A histidine on the exposed face of a helix marked one end of this binding site, which ran past a pair of phenylalanines to a strip of leucines. The target was an HPt domain-containing protein from Sulfitobacter sediminilitoris, and the binder was an 83-residue minibinder.

Target sequence: MTSQQALQNDKLQLLQAGLARLKLEFIETLKGRVAELDSLMDELYEEDVDVEAVVETICQHAHKLHGQAGAFGFNDVGAKAAQLEQEILNAQEGAKPLNTEVVEAHLAALLDQIEASLDAV

Starting design: HSYLLSADEFEEMADDLEEYIRRNGQDGAKIFVRALRALIEIYREFEELNADDGGGNDEIEQLAAAIILQIFRSALYFLRRPN

All structures and binding effects described here were predicted by computation, not measured. Each step mutated the best design so far, the incumbent. Mutated residues belong to the binder, and the residues they touch belong to the target.

## Step 1: Position 60

Isoleucine 60, which lay in the third helix against Lys11 and Leu12, was changed to tyrosine. Following this mutation, predicted binding was far worse than the starting design's. The tyrosine also reached Gln8, but the binder's Asp58 lost its hydrogen bond to that residue, suggesting that the ring crowded its neighbours.

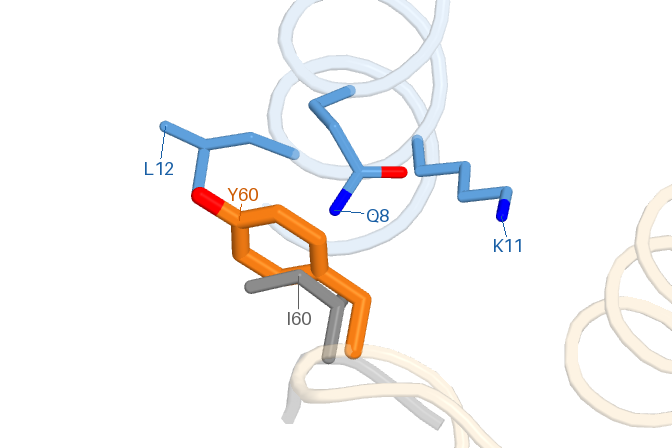
Isoleucine 60 to tyrosine near Gln8, Lys11 and Leu12, with the old side chain gray, the new one orange and target residues blue. In every panel, a dashed line is a polar contact in that particular model; some don't hold up in repeat predictions, and the text doesn't count them.

## Step 2: Positions 38 and 80

Alanine 38, in the second helix, went to glutamine, and arginine 80, in the third, to serine. The alanine had grazed Leu22, while the arginine had no steady partner. With both in place, predicted binding was stronger, and the variant became the incumbent. Gln38 packed on Leu22 and hydrogen-bonded to Glu25, and Ser80 hydrogen-bonded to His63. Either mutation could have supplied the gain.

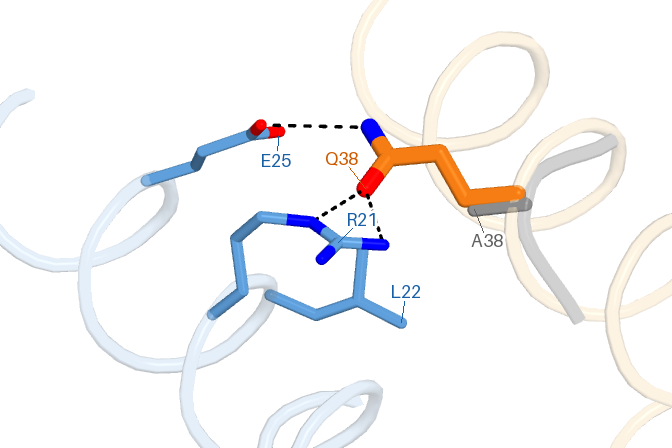
Alanine 38 to glutamine, beside Arg21, Leu22 and Glu25.

## Step 3: Position 78

Phenylalanine 78, resting on Lys64 and Gln68 from the third helix, became tyrosine. The variant was predicted to associate more readily than the incumbent and replaced it. Tyr78 kept the packing and gained a backbone hydrogen bond to His63. A hydroxylated ring may suit these polar surroundings better.

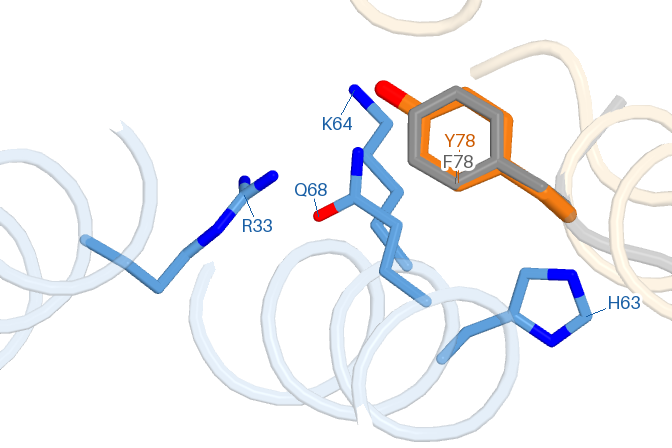
Phenylalanine 78 to tyrosine, with Arg33, His63, Lys64 and Gln68.

## Step 4: Position 60

Isoleucine 60, still against Lys11 and Leu12, was shortened to valine. The target was predicted to be bound about as well as before, and the incumbent stayed. Valine kept the same partners, so the extra carbon appeared dispensable.

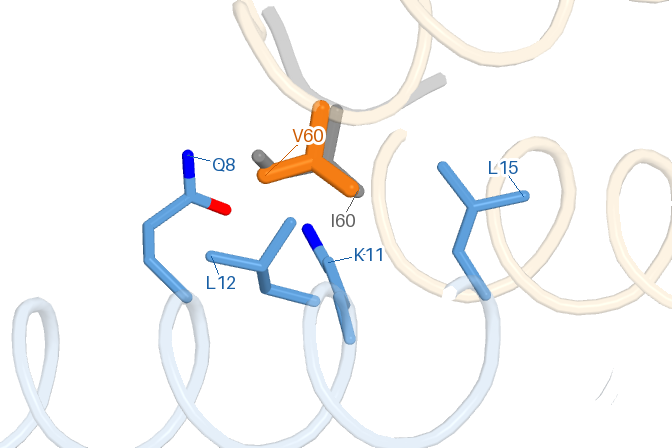
Isoleucine 60 to valine, near Gln8, Lys11, Leu12 and Leu15.

## Step 5: Positions 49 and 71

Leucine 49 went to asparagine and isoleucine 71 to glutamate. The leucine had packed on Lys11 from the second helix; the isoleucine, in the third, had brushed the target's Ala71. Computed binding was far weaker, and the pair was discarded. No reliable bound arrangement emerged. Both mutations replaced hydrocarbon with polar groups, which may have disrupted the interface or the binder's own packing.

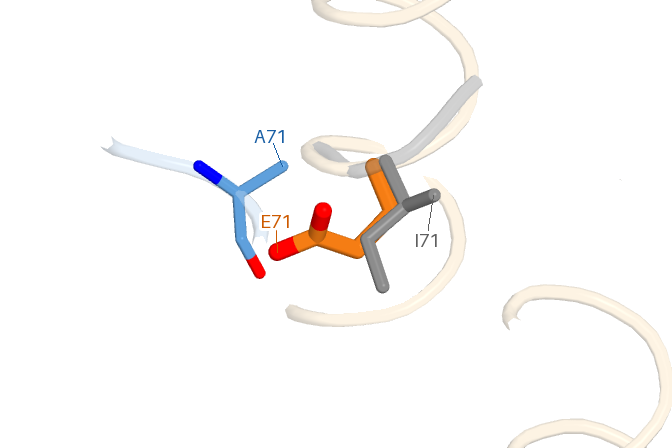
Isoleucine 71 to glutamate, laid onto the incumbent's pose beside the target's Ala71.

## Step 6: Position 34

Arginine 34, in the second helix, became aspartate. It had formed a salt bridge with Glu25 in the starting design but had no steady partner in the incumbent. The variant was predicted to associate less readily and was dropped. Aspartate had no partner either, so contacts did not explain the loss, though repulsion from Glu25 was possible.

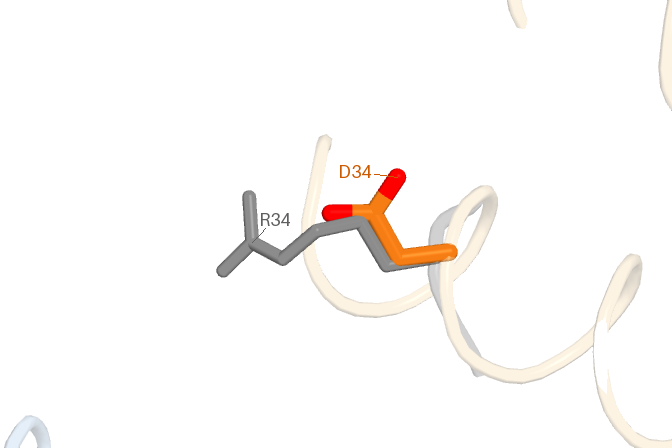
Arginine 34 to aspartate, with no target residue close enough to draw.

## Step 7: Positions 63 and 77

In the third helix, leucine 63 went to alanine and tyrosine 77 to glutamate. The leucine had touched Leu15. The tyrosine had packed on His63, His66 and Gly67 and hydrogen-bonded to both histidines and Glu85. Following these mutations, predicted binding was far worse, and the incumbent stood. The complex could not be modelled with confidence. Lost packing at either position, or a negative charge near Glu85, could have been responsible.

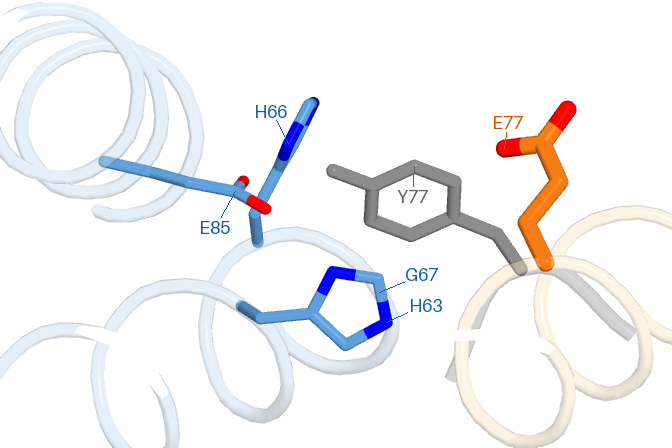
Tyrosine 77 to glutamate, laid onto the incumbent's pose among His63, His66, Gly67 and Glu85.

## Step 8: Positions 31 and 80

Isoleucine 31, packed from the second helix on Phe26 and Phe72, became valine, and serine 80, hydrogen-bonded to His63, became asparagine. With these in place, predicted binding was far weaker, and neither was kept. Valine no longer reached Phe26, and asparagine only skimmed His63. Both losses plausibly contributed.

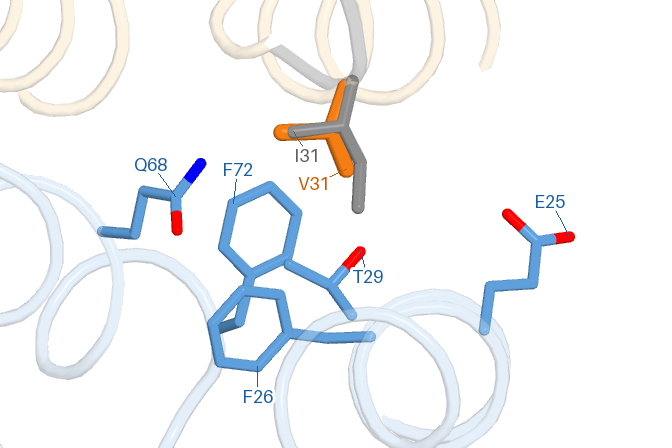
Isoleucine 31 to valine, near Glu25, Phe26, Thr29, Gln68 and Phe72.

## Step 9: Position 35

Alanine 35, set in the second helix against Leu22 and Phe72, went to glycine. The variant was predicted to associate less readily and was set aside. Glycine hardly met Leu22 and lost Phe72, and the binder's distant Arg81 lost its salt bridge with Glu56. The methyl group probably filled a small hydrophobic space, and glycine also tends to destabilize helices.

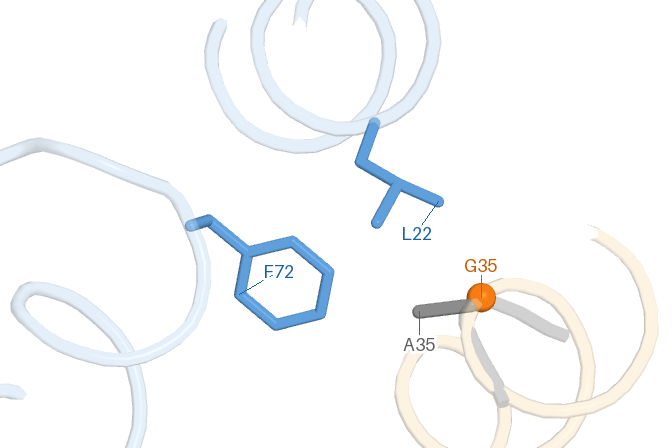
Alanine 35 to glycine, facing Leu22 and Phe72.

## Step 10: Positions 81 and 83

In the terminal loop, arginine 81 became lysine and asparagine 83 glutamate. The arginine had paired with Glu56 and lain on His63; the asparagine had brushed Gln60. Following the mutations, predicted binding was about equal to that of the incumbent, which remained. Lys81 only grazed His63, and Glu83 had no steady partner. The lost salt bridge, probably exposed to water, seemed to matter little.

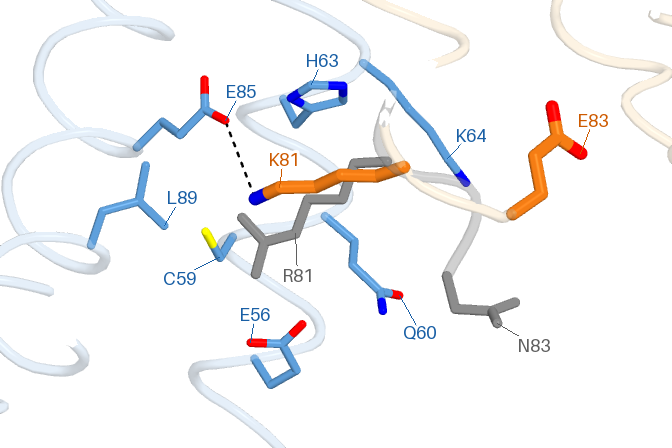
Arginine 81 to lysine and asparagine 83 to glutamate, near Glu56, Gln60 and His63.

## Step 11: Positions 58 and 71

Aspartate 58 went to asparagine and isoleucine 71 to alanine. From its loop, the aspartate had hydrogen-bonded to Gln8 and formed a salt bridge with Lys11; the isoleucine had scarcely met the target. Modelled binding was far weaker, and the pair was rejected. No dependable pose was found. Losing the charge may have mattered, but step 5 had also removed Ile71, which may support the binder's fold.

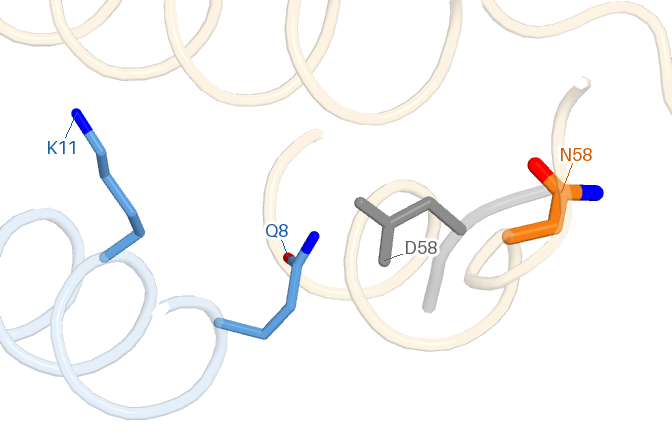
Aspartate 58 to asparagine, beside Gln8 and Lys11.

## Step 12: Positions 46 and 64

Phenylalanine 46, which covered Lys11, Leu14 and Leu15 from the second helix, became leucine. Alanine 64, on Leu15 from the third, became glycine. The variant was predicted to associate about as readily, leaving the incumbent in place. Leu46 retained only Lys11, and Gly64 grazed Leu15. New contacts elsewhere, including the binder's Ile42 on Leu14, may have compensated.

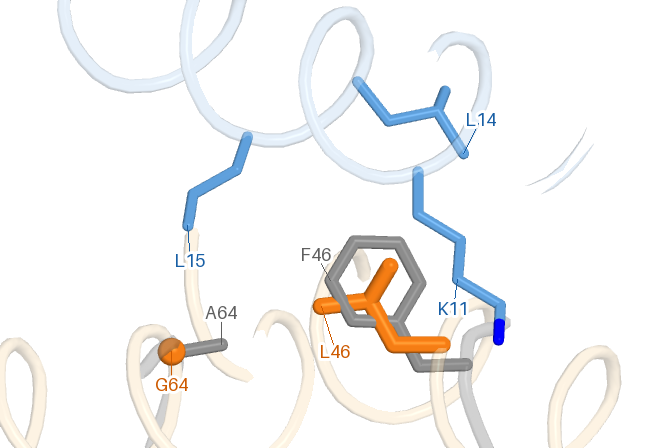
Phenylalanine 46 to leucine and alanine 64 to glycine, with Lys11, Leu14 and Leu15.

## Step 13: Positions 77 and 81

Tyrosine 77, lodged against the histidines, went to serine, and arginine 81, paired with Glu56, to asparagine. Following these mutations, the target was predicted to be bound far worse, and the incumbent was kept. Ser77 made no lasting contact, and Asn81 just brushed His63. Because similar losses at position 81 were tolerated in step 10, the missing tyrosine was the likelier cause.

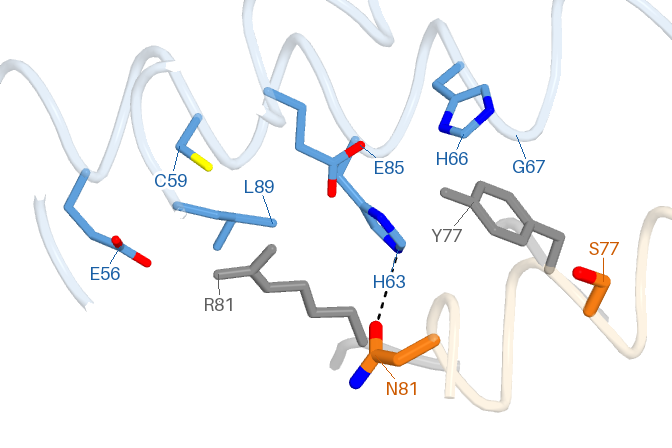
Tyrosine 77 to serine and arginine 81 to asparagine, near Glu56, His63, His66, Gly67 and Glu85.

## Step 14: Positions 45 and 60

Glutamate 45, grazing Leu14 from the second helix, became alanine, and isoleucine 60, on Lys11 and Leu12, became leucine. With both in place, predicted binding was about the same, and neither was adopted. Ala45 had no steady partner. Leu60 kept its neighbours and reached Gln8 without, unlike tyrosine, costing the binder's Asp58 its hydrogen bond. Moderate aliphatic side chains evidently fitted here.

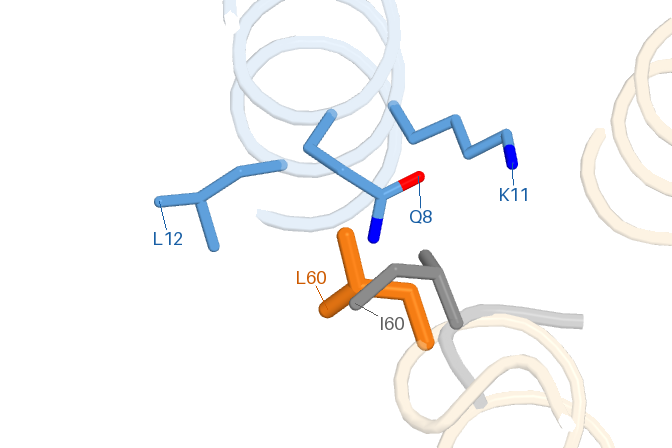
Isoleucine 60 to leucine, beside Gln8, Lys11 and Leu12.

## Step 15: Positions 39 and 64

Leucine 39, packed from the second helix on Leu19 and Leu22, went to lysine, and alanine 64, on Leu15, to tyrosine. The variant was predicted to associate far less readily and was discarded. Its placement on the target was uncertain. A charge buried among leucines or a large ring in an alanine's space could each have disrupted the fit.

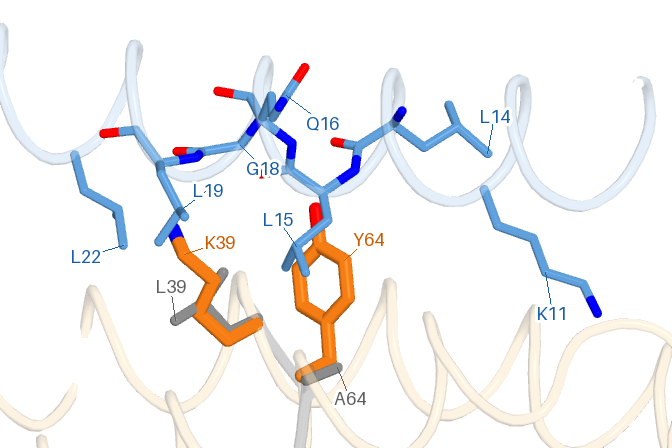
Leucine 39 to lysine and alanine 64 to tyrosine, laid onto the incumbent's pose near Leu15, Leu19 and Leu22.

## Step 16: Position 70

Glutamine 70, in the third helix and without a steady partner, became arginine. Following this mutation, predicted binding roughly matched that of the incumbent, which was retained. Arginine hydrogen-bonded to the backbone of the target's Gly70, but immobilizing a long, hydrated side chain may have offset the gain.

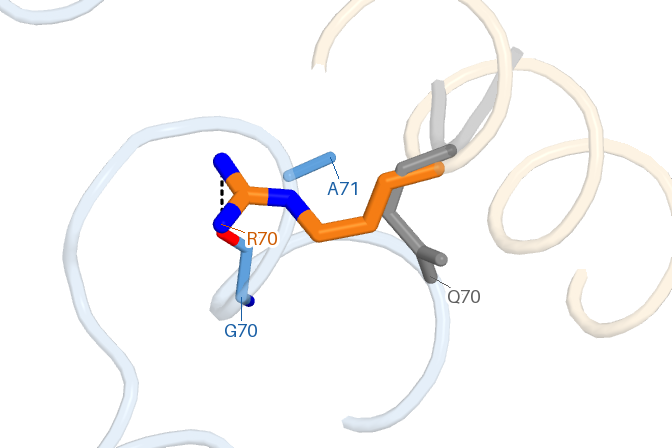
Glutamine 70 to arginine, near the target's Gly70 and Ala71.

## Step 17: Positions 42 and 83

Isoleucine 42 went to glutamate and asparagine 83 to histidine. The isoleucine, in the second helix, had lightly touched Leu14, Leu15, Gly18 and Arg21; the asparagine had brushed Gln60. Computed binding was far weaker, and the pair was dropped. Glu42 formed a salt bridge with Arg21, and His83 grazed Leu89 and Glu93. However, the binder lost hydrogen bonds from Gly28 to Gln68 and from Gln38 to Glu25, along with its salt bridge to Glu56. A carboxylate beside the leucines may have shifted the helix.

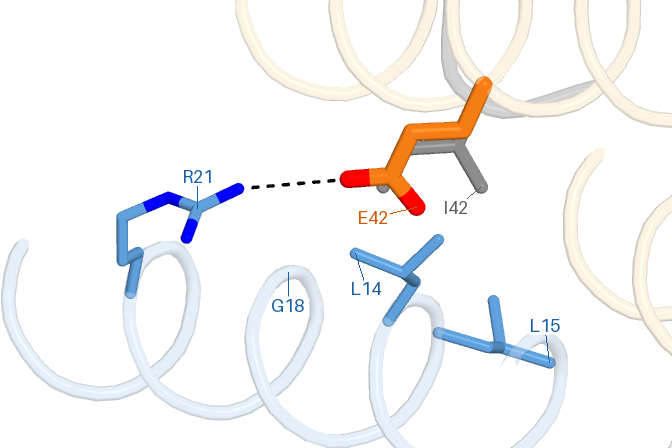
Isoleucine 42 to glutamate, among Leu14, Leu15, Gly18 and Arg21.

## Step 18: Positions 31 and 32

Isoleucine 31, on Phe26 and Phe72, became valine, and its neighbour phenylalanine 32, on Gln68 and Phe72, became tyrosine. The variant was predicted to associate less readily and was not kept. Tyr32 preserved its packing and added hydrogen bonds to the backbone of Gly67 and Gln68, but Val31 again lost Phe26. That loss, shared with step 8, was a plausible cause, although valine was never tried alone.

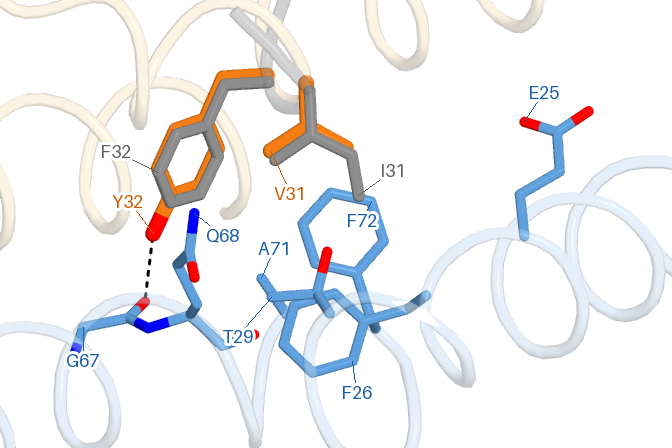
Isoleucine 31 to valine and phenylalanine 32 to tyrosine, near Phe26, Gly67, Gln68 and Phe72.

## What the target favored

The best design came from step 3 and carried alanine 38 to glutamine, phenylalanine 78 to tyrosine and arginine 80 to serine. Its interface was modelled with confidence, and its predicted binding was far better than the starting design's.

Final design: HSYLLSADEFEEMADDLEEYIRRNGQDGAKIFVRALRQLIEIYREFEELNADDGGGNDEIEQLAAAIILQIFRSALYYLSRPN

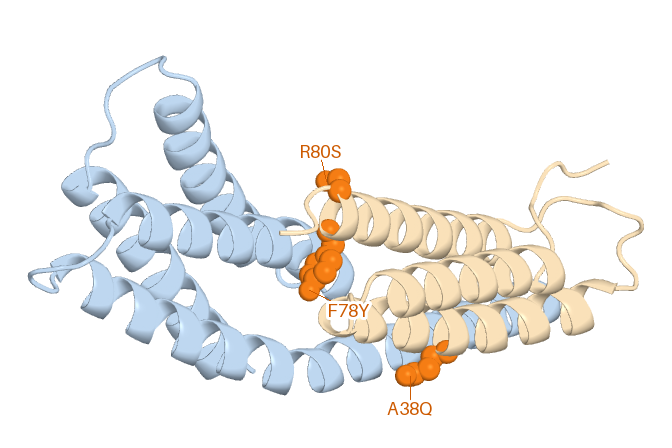
The final complex, with the target pale blue, the binder pale orange and side chains differing from the start as orange spheres.

Around the target's His63, the predictions favored side chains that combine packing with hydrogen bonding: tyrosines at binder positions 77 and 78, alongside serine at 80. Across the target's Leu19, Leu22, Phe26 and Phe72, they favored closely fitted hydrophobic residues, namely the binder's Ile31, Phe32, Ala35 and Leu39, bordered by Gln38 reaching to Glu25. Near the target's Lys11, they favored a moderate aliphatic residue at 60 and, less certainly, aspartate at 58. Much of this evidence came from paired mutations.

Predicted binding suffered with tyrosine at 60, glycine at 35 and aspartate at 34, and in every variant that shortened the binder's Ile31, replaced Ile71 or Tyr77, or put a charge at 39 or 42. New polar contacts at the rim brought no assured gain, so the predictions favored preserving the hydrophobic fit first.